A histidine on one strand of the target, a Big-1 domain-containing protein from Streptomycetaceae, meets a tyrosine, a tryptophan and a leucine of the starting antibody Fv. From there the site runs across neighbouring strands and a loop of mostly small residues to a helical patch.

Target sequence: MTSDKKPVQLTARTVSGHVVANAPISGDFEATLTDTDGKPIVGRQITFYSTASGQRVGSATTDQSGIAKLNSGSKILDPVIVASTLTTGCEARFEGDDEYQAASAHAGTAVGV

Starting Fv: VH: QVQLVQSGAEVKKPGSSVKVSCKASGYSLLGDYIHWVRQAPGQGLEWMGWILPGDGNTQYNEKFKGRVTITADKSTSTAYMELSSLRSEDTAVYYCARRHDEVLYWGQGTTVTVSS VL: DIQMTQSPSSLSASVGDRVTITCKASQNISYVLAWYQQKPGKAPKSLISSASTLQSGVPSRFSGSGSGTDFTLTISSLQPEDFATYFCQQQLLLPSTFGQGTKVEIK

Computed backbone of the complex, before any changes:
Amino acid sequence: MTSDKKPVQLTARTVSGHVVANAPISGDFEATLTDTDGKPIVGRQITFYSTASGQRVGSATTDQSGIAKLNSGSKILDPVIVASTLTTGCEARFEGDDEYQAASAHAGTAVGV
Amino acid sequence: QVQLVQSGAEVKKPGSSVKVSCKASGYSLLGDYIHWVRQAPGQGLEWMGWILPGDGNTQYNEKFKGRVTITADKSTSTAYMELSSLRSEDTAVYYCARRHDEVLYWGQGTTVTVSS
Amino acid sequence: DIQMTQSPSSLSASVGDRVTITCKASQNISYVLAWYQQKPGKAPKSLISSASTLQSGVPSRFSGSGSGTDFTLTISSLQPEDFATYFCQQQLLLPSTFGQGTKVEIK
């Protein structure tokens, strides 16, 4: 409200998650960034944080549809932190820039398909 | 650097409700979870729940299931915690705390006394 | 829920003493543990995050160590301002849980 920067809309979700003993822990975290008219905001970094610990899980850049997608299974991450994130959720955070205000959104767990 | 200012002390009767406010001074509430934690006299700290003011999502400790409601007003940068059906054991200092990355920054606390 | 057990519940010490406080988690919490200092009538103050990361403005006489289930807060040379109650907190899972506290008193 007190900024000359444009407000944004940010939503987040967990696309899928899999936590089993002695197997690679994997899951997809997804965030969608748009302006207030729903137009995609392209080329912006979204960072994902564990809801429980506040630790950084990873980041991804929004594509032409305004979607940033992080696949945690393809990265070298502390498996305890990834499992915590998949069970308690994550925060997707956009830090803002010269044009756009910062925003954040919570992604809970999703029932996989 | 972040300052959280909480509402003043309250004295309540059993069965009533209390609503404590937590205003973020000089900062937007966006990007950080706001947690609520309480401390009964001479006791340790007990997590009650969080809100992410940016999207309004919440989660509560099951111990308080059905009695606690956490809300936020982004336009005033203020979070609220309401505890209903008060009992004498709810007498405590109630803290809000901003989670910035891995670190909590605490408000000054609000004393709630529940007595007949 | 993950239970956090601190030892000792209280201790008496003199200025200049080395003080060691332990915290044990009921299950593996990796390094996701914080330490707080609390003086009477005041809010907790963050000292250490992620088991060993010293917070800005906290004197270097404070240090933290451990991972998994066993964690230690050490004050290498106790100062008058360090007489307080110290708490650990696990931040790995919700509900987030705290140790019962360790009161450090002047001898």
């Amino acid at each position: 409200m007190t900024s000359d920067k444009k407000p944004v809309q940010l939503t987040a979700r967990t696309v899928s998650g899999h936590v089993v003993a002695n197997a690679p822990i994997s899951g997809d975290f997804e965030a969608t960034l748009t302006d207030t008219d729903g137009k995609p905001i392209v080329g912006r970094q979204i960072t994902f944080y564990s809801t429980a610990s506040g630790q950084r899980v990873g980041s991804a850049t929004t594509d032409q549809s305004g979607i940033a997608k992080l696949n945690s299974g393809s990265k070298i991450l502390d498996p305890v932190i990834v499992a915590s994130t998949l069970t308690t959720g994550c925060e997707a955070r956009f830090e803002g820039d010269d044009e756009y205000q910062a925003a954040s959104a919570h992604a809970g767990t999703a029932v996989g398909v | 650097q972040v300052q959280l200012v909480q509402s003043g002390a309250e004295v309540k009767k059993p069965g009533s409700s209390v609503k404590v406010s937590c205003k973020a001074s000089g900062y937007s509430l966006l990007g950080d979870y706001i947690h609520w934690v309480r401390q009964a006299p001479g006791q340790g700290l007990e997590w009650m729940g969080w809100i992410l003011p940016g999207d309004g999502n919440t989660q509560y400790n099951e111990k308080f299931k059905g009695r606690v409601t956490i809300t936020a007003d982004k336009s005033t940068s203020t979070a609220y915690m309401e505890l209903s059906s008060l009992r004498s054991e709810d007498t405590a200092v109630y803290y809000c705390a901003r989670r910035h990355d891995e670190v909590l920054y605490w408000g000054q606390g609000t004393t709630v006394t529940v007595s007949s | 829920d993950i239970q956090m057990t601190q030892s000792p519940s209280s201790l008496s010490a003199s200025v200049g003493d080395r003080v060691t406080i332990t915290c044990k988690a009921s299950q593996n919490i990796s390094y996701v543990l914080a330490w707080y200092q609390q003086k009477p009538g005041k809010a907790p103050k963050s000292l250490i995050s992620s088991a060993s990361t010293l917070q800005s403005g906290v004197p270097s006489r404070f240090s933290g160590s451990g991972s998994g289930t066993d964690f230690t807060l050490t004050i290498s040379s106790l100062q008058p301002e360090d007489f307080a109650t110290y708490f650990c907190q696990q931040q790995l899972l919700l509900p987030s849980t705290f140790g019962q506290g360790t009161k450090v008193e002047i001898k």

That histidine is H106. Target residues carry no prefix, while H: and L: mark the antibody's heavy and light chains, each numbered sequentially. All structures and binding outcomes described here come from computational prediction rather than measurement. Each candidate is compared with the parent sequence, the best design up to that point.

## Candidate 1: H:R99Y

In CDR-H3, H:R99 hydrogen-bonds to the loop backbone at A52 and S53. With tyrosine in its place, the modelled interaction gets much weaker. No reliable binding geometry emerges, possibly because a rigid phenol cannot reproduce arginine's flexible reach toward backbone carbonyls.

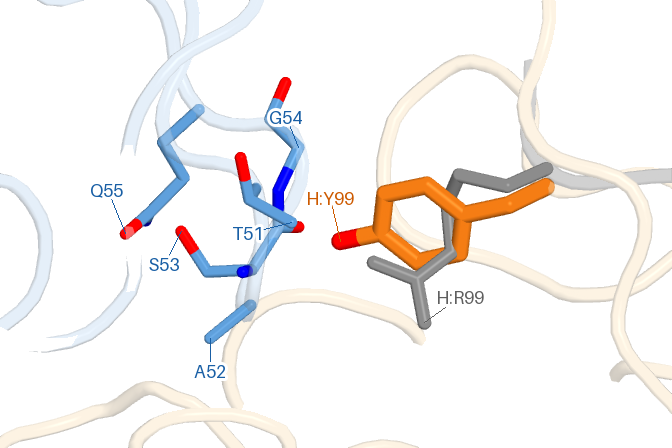
H:R99Y overlaid on the parent pose near A52 and S53, with the old side chain gray, the new one orange and target residues blue. These views use one predicted model apiece and draw its polar contacts as dashes; some don't hold up in repeat predictions, and the text doesn't count them.

## Candidate 2: H:D101T + L:L92Y

H:D101 forms a salt bridge with R93, while L:L92 rests against S84 and hydrogen-bonds to it through its own backbone. Swapping them for threonine and tyrosine is predicted to be neutral, so the parent sequence stays. Threonine only grazes S53 and G54; tyrosine keeps the S84 contacts and reaches V80. The effects may be small or may cancel.

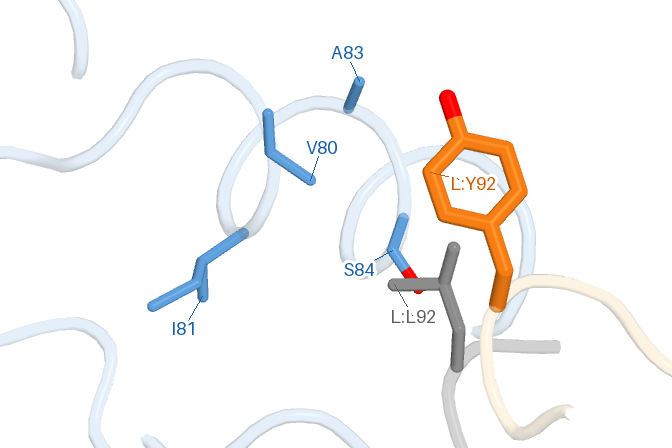
L:L92Y beside target residues V80, I81, A83 and S84.

## Candidate 3: L:L93I

L:L93, in CDR-L3, makes only glancing contact with A52, T87 and T88. The isoleucine variant is predicted to bind far more weakly. Its placement is uncertain, and the leucine's sparse contacts do not explain so large a loss.

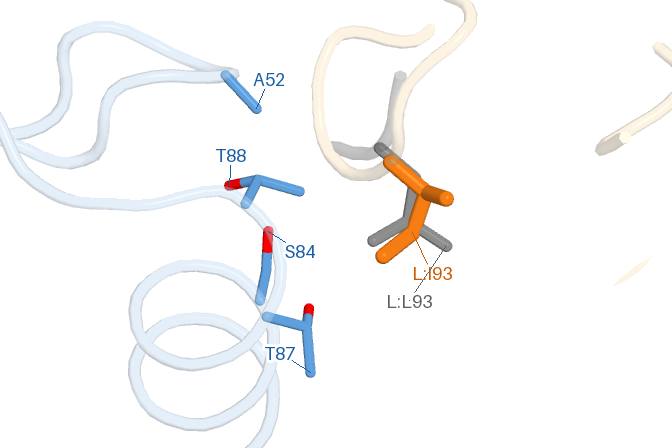
L:L93I with target residues A52, S84, T87 and T88.

## Candidate 4: H:N57F

Phenylalanine replaces the CDR-H2 asparagine that lies against H106. The predicted effect is negative. The new ring still touches H106, but H:W50 loses that histidine, H:L52 loses A105, and H:Y33 no longer hydrogen-bonds to T51. Despite some new contacts with the target loop, the extra bulk seems to unsettle its neighbours.

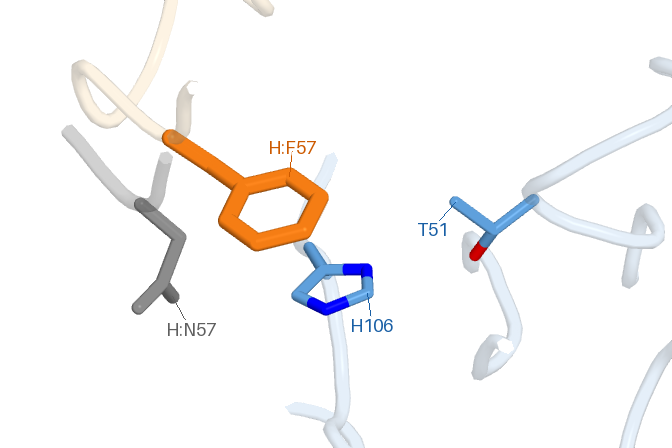
H:N57F next to target residues T51 and H106.

## Candidate 5: H:G54H + L:L94F

H:G54 in CDR-H2 just brushes S104, and L:L94 in CDR-L3 sits against A52 and T88. With histidine and phenylalanine there, the modelled interaction gets stronger, and both swaps enter the parent sequence. Histidine lies along A103 and S104, and phenylalanine adds T51 to the leucine's partners, although H:D55 loses A105. Broader surface coverage probably helps, but neither swap can be credited alone.

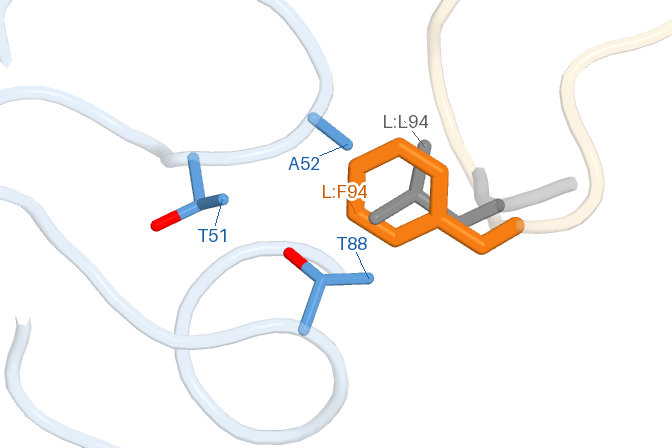
L:L94F among target residues T51, A52 and T88.

## Candidate 6: H:Y33R

H:Y33, in CDR-H1, hydrogen-bonds to T51 and H106 and presses against T51 and E91. Arginine here is predicted to be deleterious. It forms a salt bridge with E91 and still bonds to H106, but it leaves T51, and H:W50 and H:L52 lose their packing against H106. Charge pairing apparently cannot replace the ring's fit.

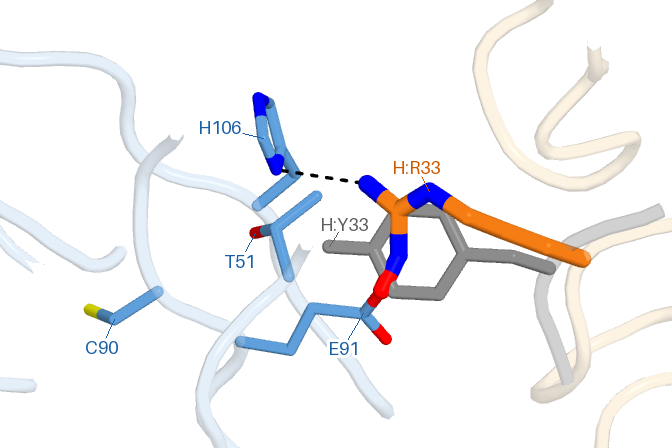
H:Y33R with target residues T51, E91 and H106.

## Candidate 7: H:Y33N

The same tyrosine, spanning T51, E91 and H106, becomes asparagine. This candidate is predicted to bind more weakly. The amide hydrogen-bonds to E91, and H:D32 gains a salt bridge with R93, but asparagine is probably too short to link T51 with H106.

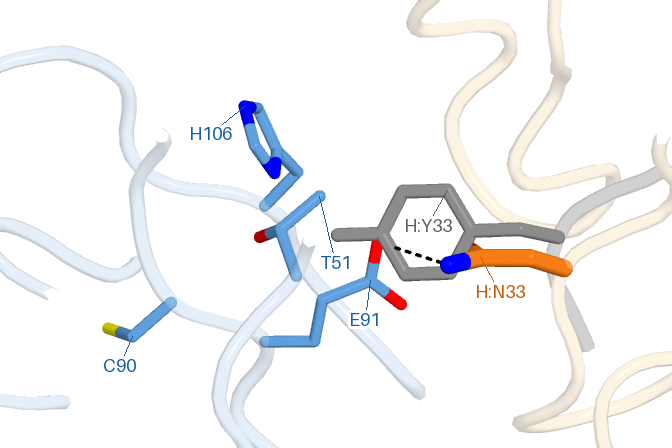
H:Y33N near target residues T51, E91 and H106.

## Candidate 8: H:R99Y + L:F94S

Tyrosine replaces H:R99, now bonded to the A52 backbone, and serine replaces L:F94, which covers T51, A52 and T88. The predicted effect is strongly negative, and the complex cannot be modelled with confidence. H:R99Y alone gives a similar result in candidate 1, so the serine's share is unknown.

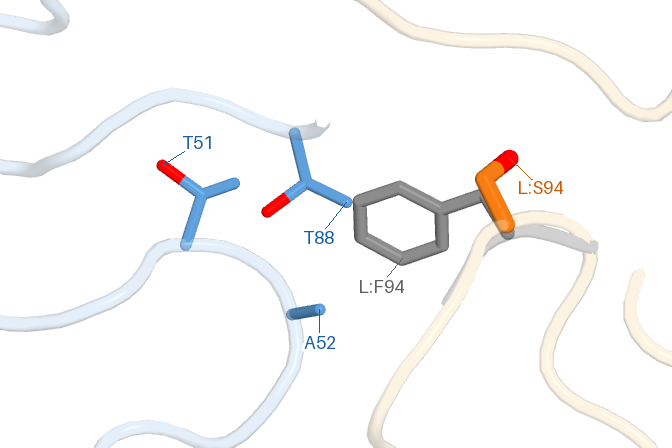
L:F94S overlaid on the parent pose beside T51, A52 and T88.

## Candidate 9: H:G31I

In the parent sequence, H:G31 of CDR-H1 only skims E91, R93 and S104. Isoleucine is predicted to be beneficial and is carried forward. Its side chain settles against A102 and A103, and its backbone hydrogen-bonds to S104. These alanines plausibly offer a nonpolar shelf that glycine leaves uncovered.

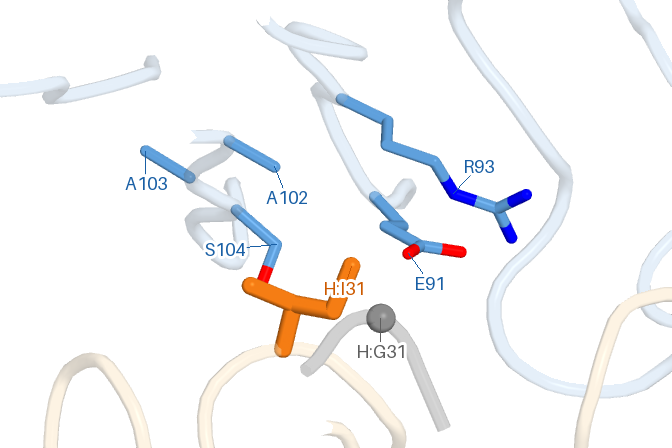
H:G31I with target residues R93, A102, A103 and S104.

## Candidate 10: H:D101V

Valine replaces the CDR-H3 aspartate that pairs with R93. The modelled interaction is essentially unchanged, and the swap is not kept. Valine scarcely reaches S53 and G54, and H:E102 loses its packing against Q55. However, R93 now pairs with H:D32 and touches H:I31, which may compensate.

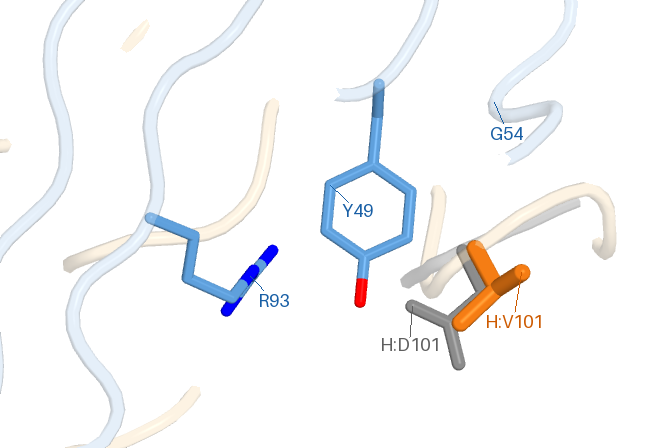
H:D101V near target residues Y49, G54 and R93.

## Candidate 11: L:Y31F

This swap removes the hydroxyl of L:Y31, a CDR-L1 residue lying against Q55. The predicted effect is neutral, and tyrosine stays. Phenylalanine retains Q55 and adds I81, while H:E102 stops packing against Q55. The hydroxyl appears to contribute little overall.

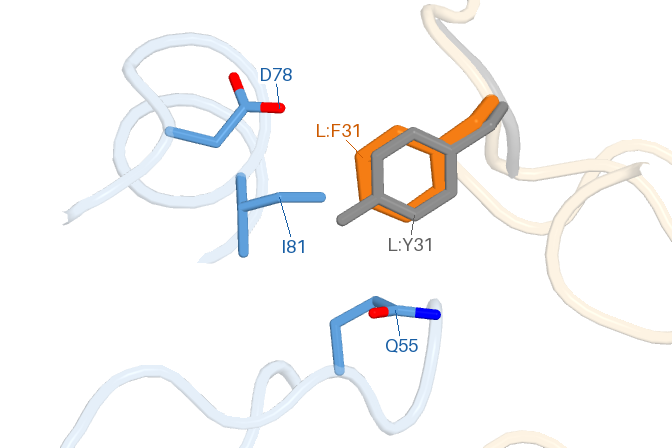
L:Y31F beside target residues Q55, D78 and I81.

## Candidate 12: H:Y33G

Glycine removes the side chain with which H:Y33 engages T51, E91 and H106. The modelled interaction gets weaker. The position keeps no lasting target contact, although H:D32 pairs with R93. Together with the arginine and asparagine variants, this suggests that tyrosine's value lies in combining ring packing with hydrogen bonding.

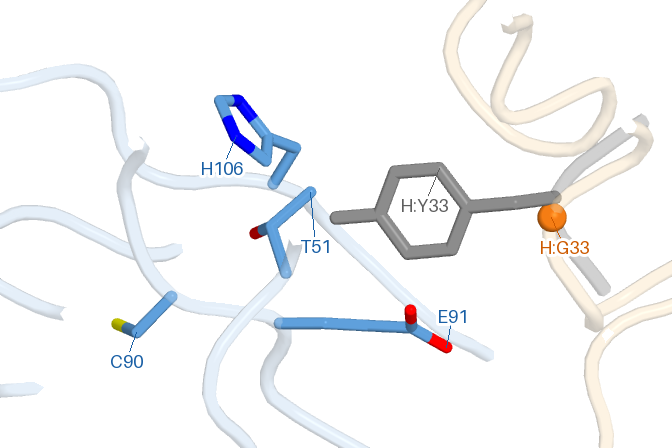
H:Y33G with target residues T51, E91 and H106.

## Candidate 13: H:D101G

H:D101, the salt-bridge partner of R93, is reduced to glycine. The candidate is predicted to bind about as tightly as the parent sequence, which is retained. Glycine only brushes S53 and G54, while H:D32 and H:I31 again engage R93. The original salt bridge looks dispensable, as candidate 2 also suggests even without those substitute contacts.

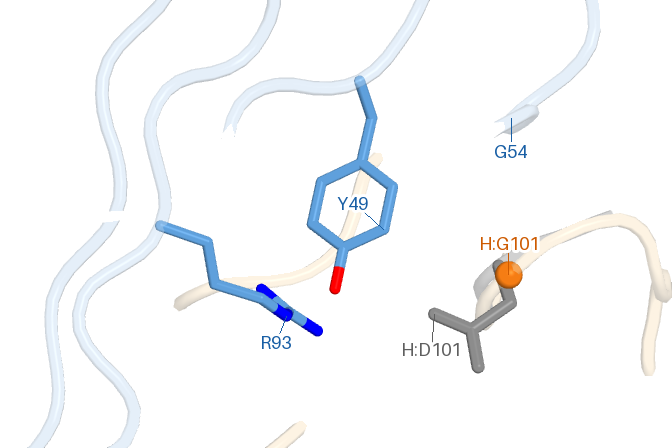
H:D101G near target residues Y49, G54 and R93.

## Candidate 14: H:N57D + L:F94L

Aspartate replaces H:N57 beside H106, and L:F94, which contacts T51, A52 and T88, reverts to leucine. The pair is predicted to be strongly deleterious. Aspartate still meets H106, but leucine holds only A52. Lost packing and the cost of partly burying a charge are both plausible causes, and they cannot be separated here.

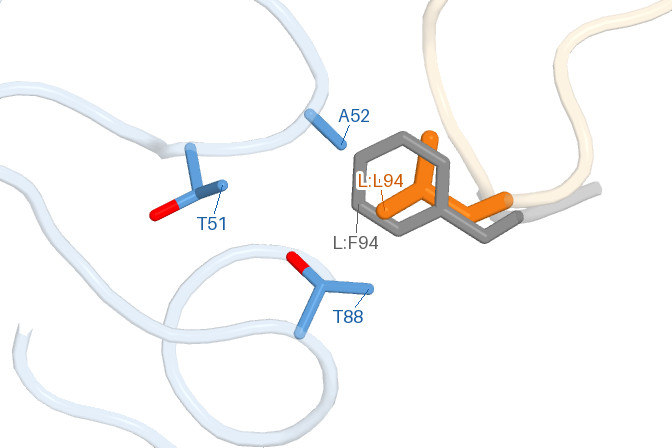
L:F94L among target residues T51, A52 and T88.

## Candidate 15: H:E102H + L:Q91L

H:E102 in CDR-H3 touches G54 and Q55 and hydrogen-bonds to the latter; L:Q91 in CDR-L3 bonds to S53, backbone to backbone. With histidine and leucine, the Fv is predicted to bind more weakly. Leucine preserves the backbone bond, whereas histidine shifts its hydrogen bond to the G54 backbone, and R93 trades H:D101 for H:D32. This rearranged polar network may be less favourable, though either swap could be responsible.

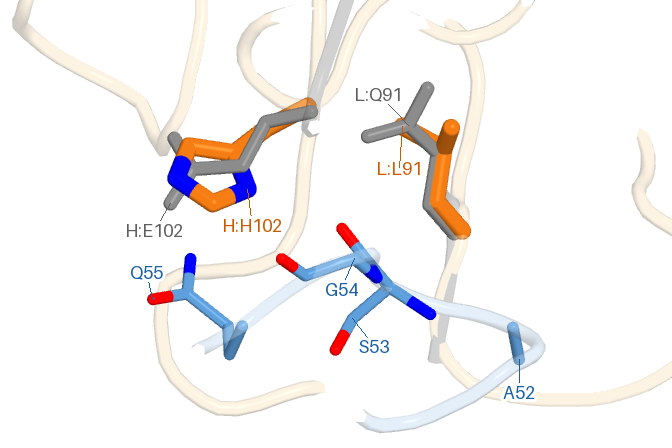
H:E102H + L:Q91L along target residues A52, S53, G54 and Q55.

## Candidate 16: L:L92V

Valine shortens L:L92, a CDR-L3 residue that contacts V80 and S84 and bonds to S84 through its backbone. The predicted effect is positive, and the swap joins the parent sequence. Valine keeps V80 and the backbone bond, while both it and L:L93 cease packing against S84. A compact side chain may sit more comfortably by the helix, but the contacts alone do not explain the gain.

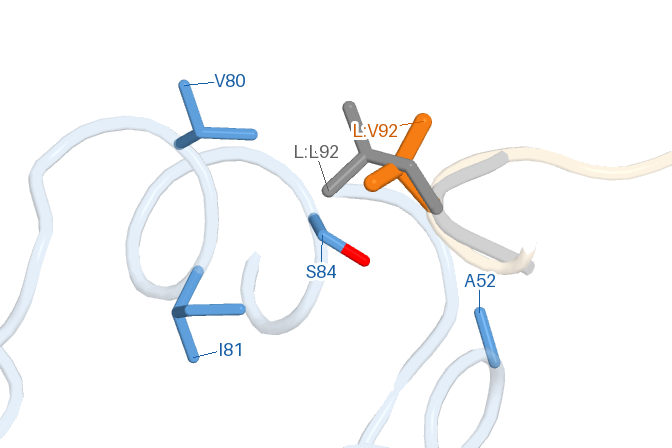
L:L92V beside target residues V80, I81 and S84.

## Candidate 17: L:S30F + L:F94L

Phenylalanine replaces L:S30 of CDR-L1, which hydrogen-bonds to D78 and touches V80, while leucine replaces L:F94 over T51, A52 and T88. The modelled interaction gets weaker. L:F30 keeps only V80, and leucine loses T51. L:Y31 picks up D78 and V80, but the bonds from H:E102 to Q55 and L:Q91 to S53 disappear. A looser hold on the target loop may be the cause, with neither swap isolated.

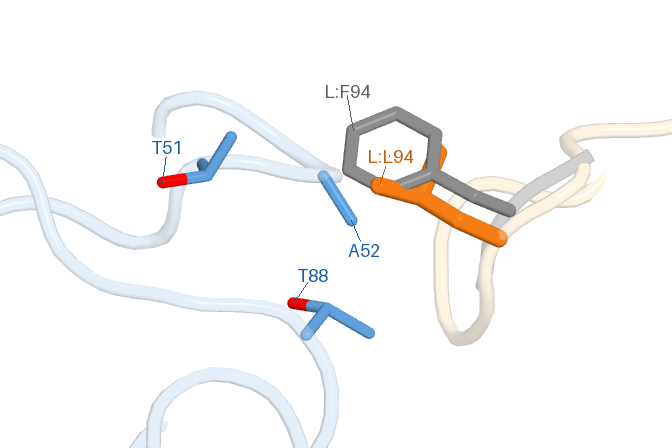
L:F94L with target residues T51, A52 and T88.

## The resulting design

The best design is candidate 16, which carries H:G31I + H:G54H + L:L92V + L:L94F. It is predicted to bind far more tightly than the starting Fv, and its interface is modelled with confidence.

Final Fv: VH: QVQLVQSGAEVKKPGSSVKVSCKASGYSLLIDYIHWVRQAPGQGLEWMGWILPHDGNTQYNEKFKGRVTITADKSTSTAYMELSSLRSEDTAVYYCARRHDEVLYWGQGTTVTVSS VL: DIQMTQSPSSLSASVGDRVTITCKASQNISYVLAWYQQKPGKAPKSLISSASTLQSGVPSRFSGSGSGTDFTLTISSLQPEDFATYFCQQQVLFPSTFGQGTKVEIK

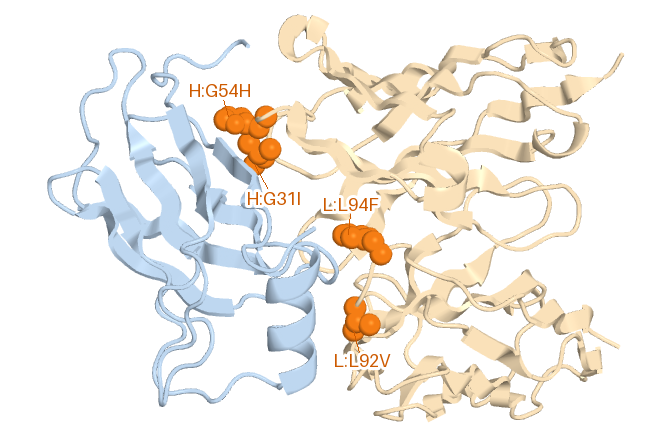
The final complex, with the target pale blue, the binder pale orange and side chains that differ from the start as orange spheres.

## What the target wants

The predictions favour a core of tyrosine at H:33, linking T51, E91 and H106, and arginine at H:99, bonding to the loop backbone around A52. H:W50, H:L52 and the small, neutral H:N57 complete the surroundings of H106.

Around this core, they favour a nonpolar side chain such as isoleucine at H:31 against A102 and A103, a compact valine at L:92 against V80, and leucine at L:93. Histidine at H:54 and phenylalanine at L:94 are favoured together. Every candidate that removes that phenylalanine is predicted to bind more weakly, although each carries another swap. The charge at H:101 and the hydroxyl at L:31 appear optional.

The predictions argue against replacing H:Y33, placing an aromatic ring at H:57 or H:99, and making even the conservative swap L:L93I. Less directly, they discourage disturbing the polar contacts along S53 to Q55. Overall, this surface appears to reward close-fitting side chains and backbone hydrogen bonds more than salt bridges.